How does a binder grip a surface where oily methionines and aromatic rings lie among charged and polar groups? It has to cover the greasy parts without crowding them or stranding a charge away from water. Here a nanobody faces that problem on a nuclear transport factor 2 family protein from Sphingobacteriales.

The target sequence is: MKINNLIIITMAAALSACIKTDNRGAANTAAAKSMFEAFNRHDWKAMANHYADTASFLDPSFGPQYVKKTRAETAEKYTAMQQMFADIKDDIDAIHASGDVVVVEFTSSGTPQGGQKWHLPICSVLTFNKDGKIIKDATYYDNE

The starting nanobody is: EVQLVESGGGLVQAGGSLRLSCVASGIKDYIAGMAWYRQPPGNERDWVATIFMPIKLYADSVKGRFTVSRDNAKNTLYLQMNSLEPEDTATYYCWDGRSKIWGQGTLVTVSS

Modelled complex:
Amino acid sequence: MKINNLIIITMAAALSACIKTDNRGAANTAAAKSMFEAFNRHDWKAMANHYADTASFLDPSFGPQYVKKTRAETAEKYTAMQQMFADIKDDIDAIHASGDVVVVEFTSSGTPQGGQKWHLPICSVLTFNKDGKIIKDATYYDNE
Amino acid sequence: EVQLVESGGGLVQAGGSLRLSCVASGIKDYIAGMAWYRQPPGNERDWVATIFMPIKLYADSVKGRFTVSRDNAKNTLYLQMNSLEPEDTATYYCWDGRSKIWGQGTLVTVSS
């Protein structure tokens, strides 16, 4: 009887800590999903609005350092991408959250005019501020 | 105003190599994708290769033989063409995805 009560108390405390740890994770996951939905509608203003006014970006094509970009610059990039690939789409394969960080594994796809549809597996590590905006976006893919 | 100027075309024997260049001017911040197309004599313009930041894409007929690359500092798009075949004879055009401007073309002739 006493051992069972101690086990129950320990289990309840662990569950409470787990729930408390996931509070921002659930909100940040929902924000990331909403951003990908805006991406797939090609609503670049709505997609860029998920970022803070200025965010830090890591991308293999920019070299080994983060670069700062505004919401307007982010929207411009994807406007240009749509001009190359009118059917550009990012399909989430898996999404993981821990605290202020959301990791999204997704497959990007598009079709060049007169060409074949391409598929690119991508992993993005998104860091959120307390207002639920992305302040860091580190994106990883095969650059060769 | 965006302008694209191709160069590097010429006459080459089958099995040979050429490197095409496309110099882009009038671009302040080059974030748009670019592509190579070709028009064989008497035929429609065909897609050859696209580069949009890390993505490099090729038509099946040129995979393993052609390589697209970009020098952002010079605003220059390159097409390295190796193991050329007579079927590669065409006028090669550079295309900018943001402005939708075409270059004037550069003629490549591959003789057997």

All structures and binding outcomes here are computed, and none comes from an assay. Residues are numbered sequentially along each chain, not by an antibody scheme. Each step mutates the working design, the best nanobody so far, and is compared with it.

Is G97L bad news for binding? Yes, it is predicted to be. The binder's Gly97, in CDR3, only grazes the target's Gln83 and Met84, and with leucine there the model finds no convincing way to dock. The bulky side chain may not fit.

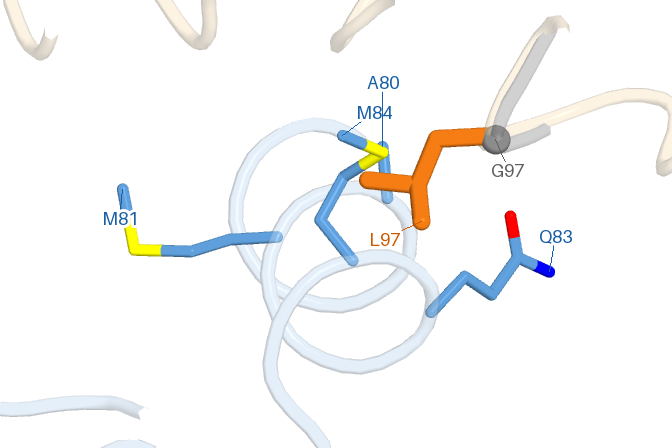
G97L, overlaid on the earlier pose near Gln83 and Met84, with the old side chain gray, the new one orange and target residues blue. The close-ups each come from a single predicted structure, whose polar contacts are dashed; the text follows the consensus of the predictions, so the two can differ.

Could F52D weaken the interaction? Yes, it likely does. Phe52 in the binder's CDR2 rests against the target's Met81, whereas the aspartate variant has no reliable pose. A short, charged side chain is probably a poor partner for methionine.

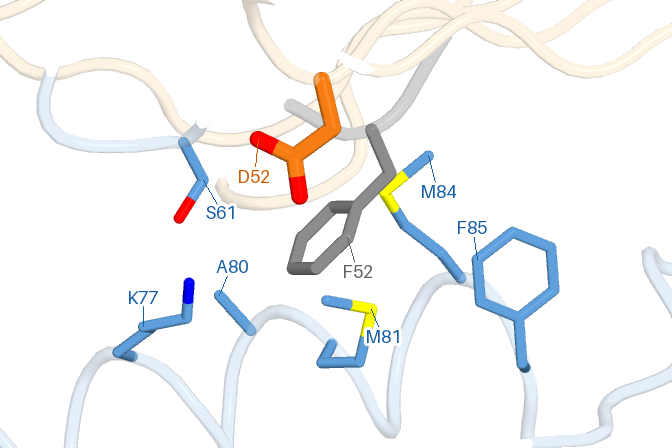
F52D beside the target's Lys77, Ala80 and Met81.

Is R98I expected to enhance or reduce affinity? Neither, so it is not adopted. This CDR3 position trades a salt bridge with the target's Glu76 for packing against Ala80, while the binder's Lys100 gains a hydrogen bond to the backbone of target Gln83. The salt bridge appears dispensable.

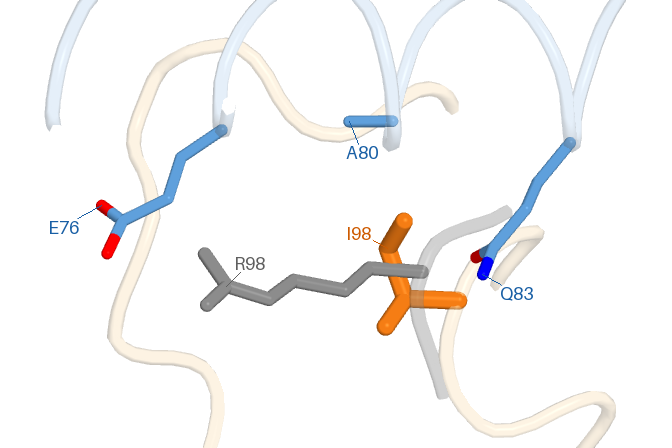
R98I with the target's Glu76, Ala80 and Gln83.

Does the P54R variant gain or lose affinity? It gains a great deal in the prediction and becomes the working design. Proline in CDR2 lies against the target's Tyr141 and Asn143; arginine lies along Ser61, Phe62 and Gly63 instead. The binder's Met53 also reaches the target's Ser61 and Lys77, though some packing elsewhere is lost. Removing proline's rigid ring may let the loop settle differently.

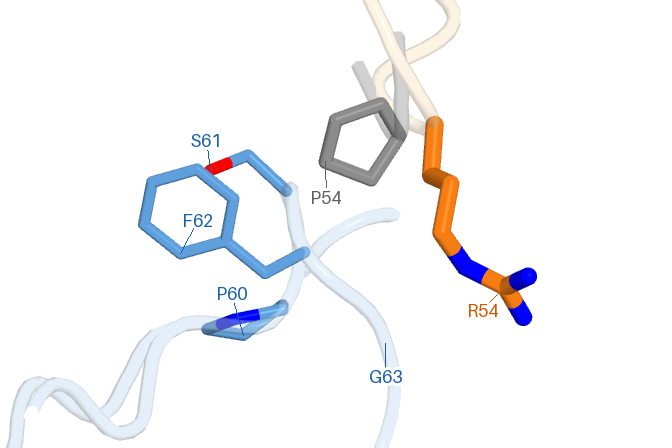
P54R near the target's Ser61, Phe62 and Gly63, with the old binder overlaid on the new pose.

True or false: F52Q would boost affinity. False; predicted affinity goes down. The binder's Phe52 now spans Lys77, Ala80 and Met81 on a target helix, and glutamine keeps only Met81. In this setting, the lost coverage seems to outweigh gains elsewhere, including a salt bridge from binder Lys56 to target Glu144.

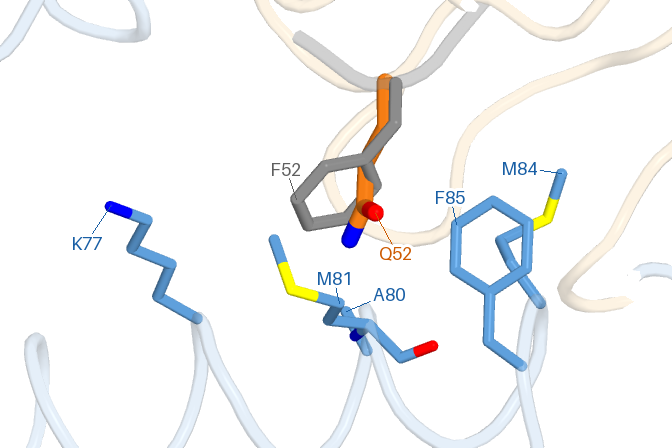
F52Q facing the target's Lys77, Ala80 and Met81.

How does W95I stack up against the working design? Its modelled binding falls behind. Trp95 in the binder's CDR3 leans on the target's Met84, but isoleucine makes no lasting contact. The broad indole ring probably supplies reach that the smaller side chain lacks.

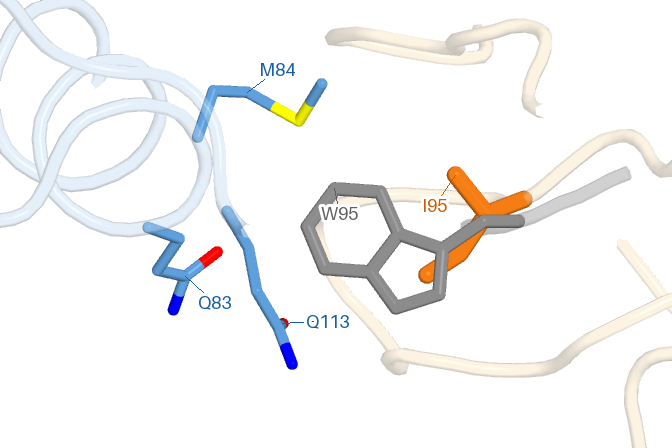
W95I near the target's Gln83 and Met84.

Is G33Q bad news for the binder? Yes, according to the prediction. Gly33 in CDR1 hardly meets the target's Met84, while glutamine packs against it. The added contact does not explain the loss, though a long polar side chain may sit awkwardly here.

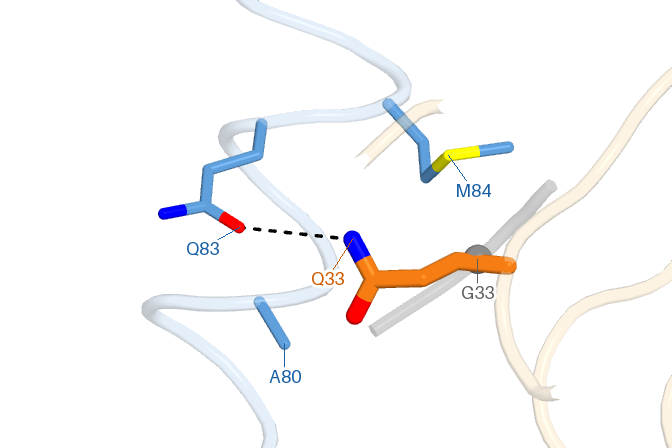
G33Q beside the target's Ala80, Gln83 and Met84.

Could A32V, R54Y and L57A together weaken the interaction? Yes, they are predicted to weaken it severely. In CDR1, valine loses alanine's faint contact with the target's Ala80 and Gln83. In CDR2, tyrosine lies on the target's Pro60 and Ser61, leaving Phe62 and Gly63, and Ala57 keeps the target's Trp118 but loses Phe85. No one mutation can be singled out for blame.

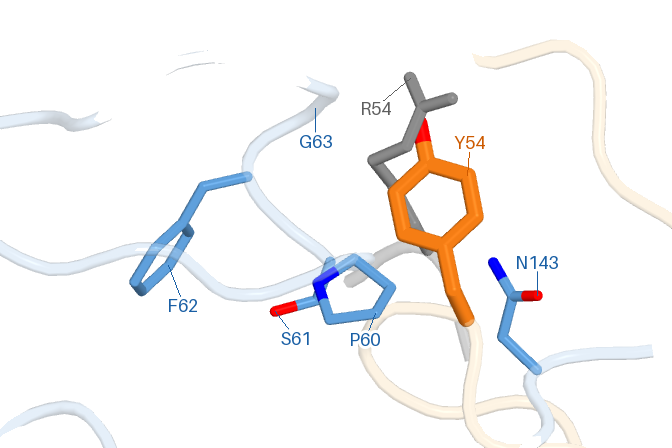
R54Y along the target's Pro60, Ser61, Phe62 and Gly63.

Is I55F expected to enhance or reduce affinity? It is expected to enhance it and is carried forward. This CDR2 residue stays on the target's Tyr141 and exchanges Ser61 for Leu120, while the binder's Arg54 slips off target Phe62. A larger, aromatic side chain plausibly fills this hydrophobic patch better.

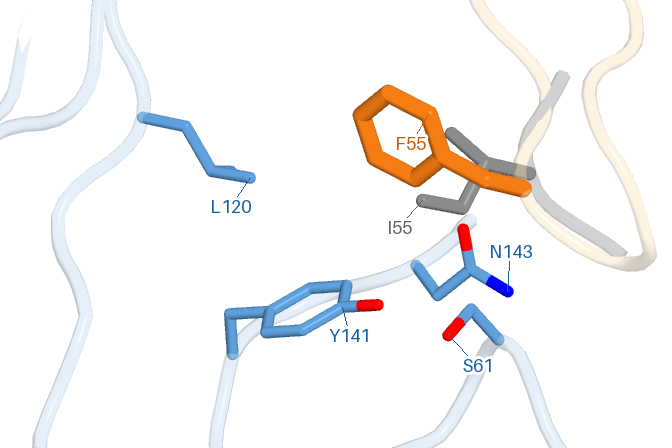
I55F among the target's Ser61, Leu120 and Tyr141.

Does the L57I variant gain or lose affinity? It gains predicted affinity and becomes the working design. Leucine in CDR2 touches the target's Phe85 and Trp118, while isoleucine in this model touches only Trp118. Both are hydrophobic, and the contacts leave the improvement unexplained.

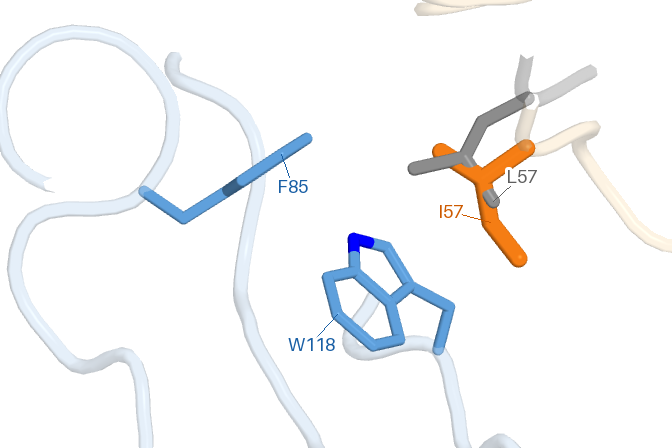
L57I next to the target's Phe85 and Trp118.

True or false: M53E would boost affinity. False; computed affinity drops. Met53 in the binder's CDR2 packs against the target's Phe62 and Lys77. Glutamate keeps only Phe62, forming no salt bridge with the lysine, and binder Ile31 leaves target Glu76. The spot seems to favor nonpolar packing over an opposite charge.

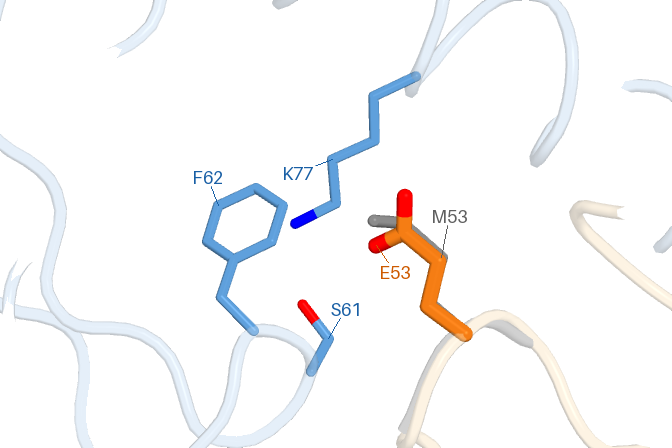
M53E with the target's Ser61, Phe62 and Lys77.

How does a variant combining G33P, F52Q and G97A stack up? It comes out ahead in predicted binding, and all three mutations are kept. Where the glycines made only glancing contact, Pro33 covers the target's Ala80, Met81 and Met84, and Ala97 meets its Gln83. Gln52 retains the target's Met81 and hydrogen-bonds to the Lys77 backbone. The binder's Ala35 and Tyr37 also close on target Met84, and its Trp47 forms a backbone hydrogen bond with target Gly114.

F52Q alone was unfavorable earlier, so either its new neighbors change its effect or the other mutations outweigh its cost. The credit belongs to the set.

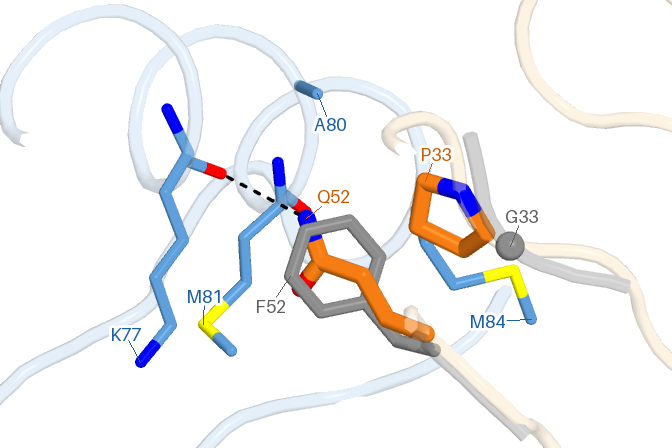
F52Q and G33P against the target's Lys77, Ala80, Met81 and Met84.

Is R98G bad news for binding? No, it is predicted to be neither good nor bad, and arginine stays. By now the binder's Arg98 merely brushes the target's Glu76, Ala80 and Gln83, and glycine brushes Gln83 alone. As with R98I, this side chain seems to matter little.

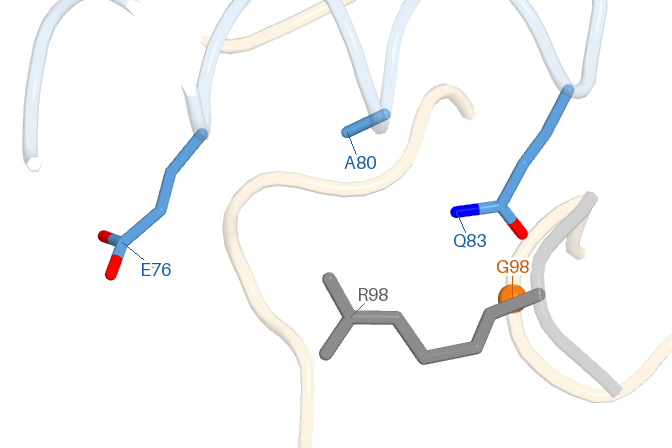
R98G near the target's Glu76, Ala80 and Gln83.

Could R54F weaken the interaction? That is unlikely; predicted binding stays similar, and the working design stands. Phenylalanine exchanges packing on the target's Gly63 for Phe62, but both residues use their backbone to hydrogen-bond with its Ser61 and Asn143. This suggests that the earlier gain from P54R owes more to backbone placement than to charge.

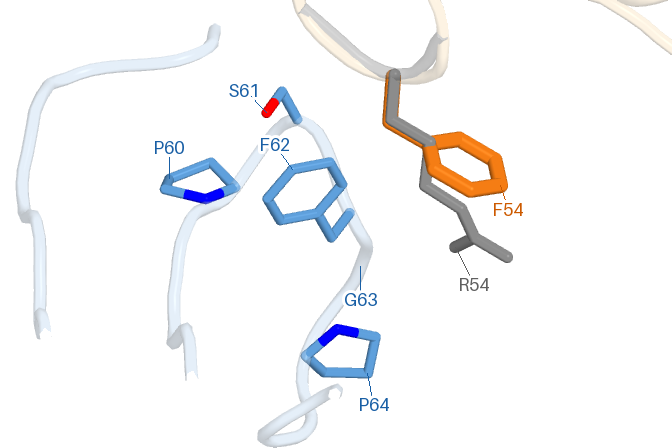
R54F along the target's Ser61, Phe62 and Gly63.

Is K56R expected to enhance or reduce affinity? Neither, so lysine remains. Both versions of this CDR2 residue bond to the target's Asn143 through their backbone. Arginine preserves the charge and adds a hydrogen bond to the Asn143 backbone, with no evident benefit.

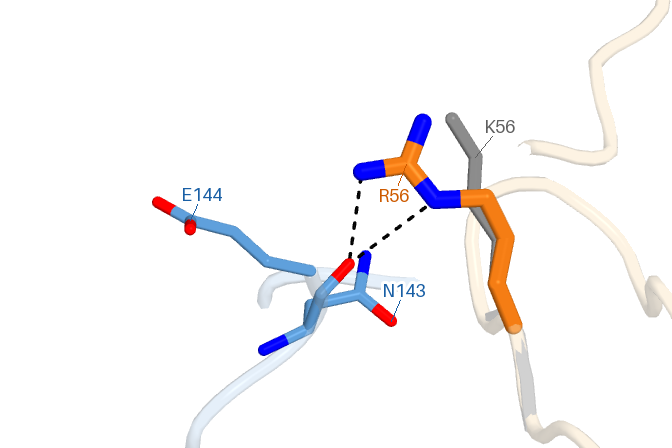
K56R beside the target's Asn143 and Glu144.

Does the T50W variant gain or lose affinity? It loses heavily in the prediction. Thr50 in the binder's CDR2 sits against the target's Met84 and Phe85, and tryptophan reaches Met81 as well. However, binder Pro33 loses both methionines, and binder Ile57 loses the contact it has by now with Phe85. The large ring probably wedges its neighbors away.

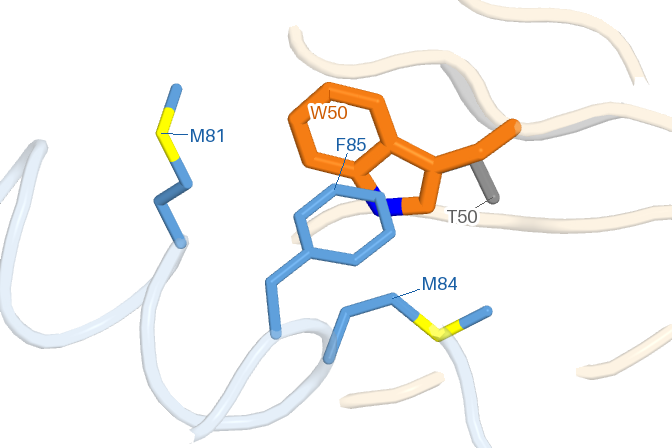
T50W against the target's Met81, Met84 and Phe85.

True or false: A32L, Q52L and K100Q together would boost affinity. False; modelled affinity goes down. Leu32 only skims the target's Gln83, while Leu52 packs on its Ala80 and Met81 but cannot hydrogen-bond to Lys77 as glutamine does. Gln100, in CDR3, loses lysine's bond to the target's Gln83 backbone. Binder Pro33 and Ala35 each lose a methionine contact too. Lost hydrogen bonds and looser packing may both contribute, but the mutations' separate effects are unknown.

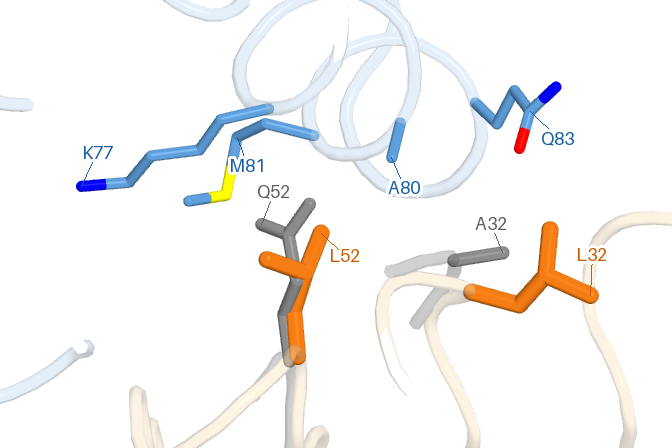
Q52L and A32L near the target's Lys77, Ala80, Met81 and Gln83.

The best design overall therefore carries G33P, F52Q, P54R, I55F, L57I and G97A. It is predicted to bind far better than the starting nanobody, with a confidently modelled interface.

Its sequence is: EVQLVESGGGLVQAGGSLRLSCVASGIKDYIAPMAWYRQPPGNERDWVATIQMRFKIYADSVKGRFTVSRDNAKNTLYLQMNSLEPEDTATYYCWDARSKIWGQGTLVTVSS

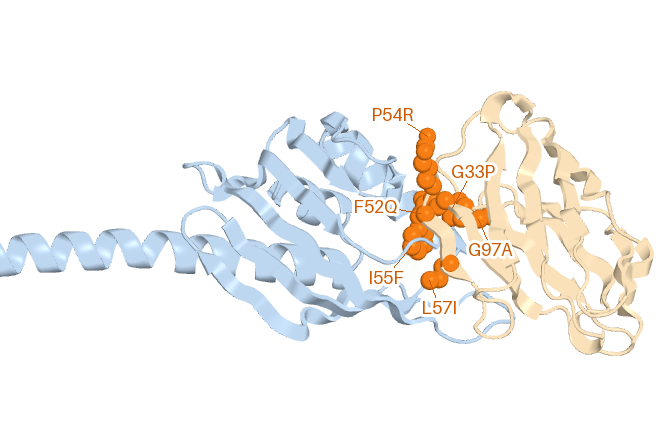
The final complex, with the target pale blue, the binder pale orange and side chains changed from the start as orange spheres.

What does this target want from a binder? The predictions favor close, uncrowded packing around its Ala80, Met81, Met84 and Phe85, supplied by compact binder residues such as Pro33, Ala35 and Thr50, along with the larger Tyr37 and Trp95. They also favor hydrophobic side chains in CDR2: Met53 against the target's Phe62 and Lys77, Phe55 against Leu120 and Tyr141, and Ile57 against Phe85 and Trp118.

Hydrogen bonds, many involving backbone atoms, border this core. Binder residues 54 and 56 meet the target's Ser61 and Asn143, while framework Tyr37 and Trp47 hold its loop at Gln113 and Gly114. Binder Gln52 bonds to target Lys77, but is favored only in the company of Pro33 and Ala97.

On the binder, position 54 does about as well with phenylalanine as with arginine, 56 accepts either lysine or arginine, and 98 tolerates very different residues. The predictions argue against acidic side chains at 52 and 53, glutamine at 33, shrinking Trp95, and added bulk such as tryptophan at 50 or leucine at 97. An extra contact seems worth little if it pushes neighboring residues off the target.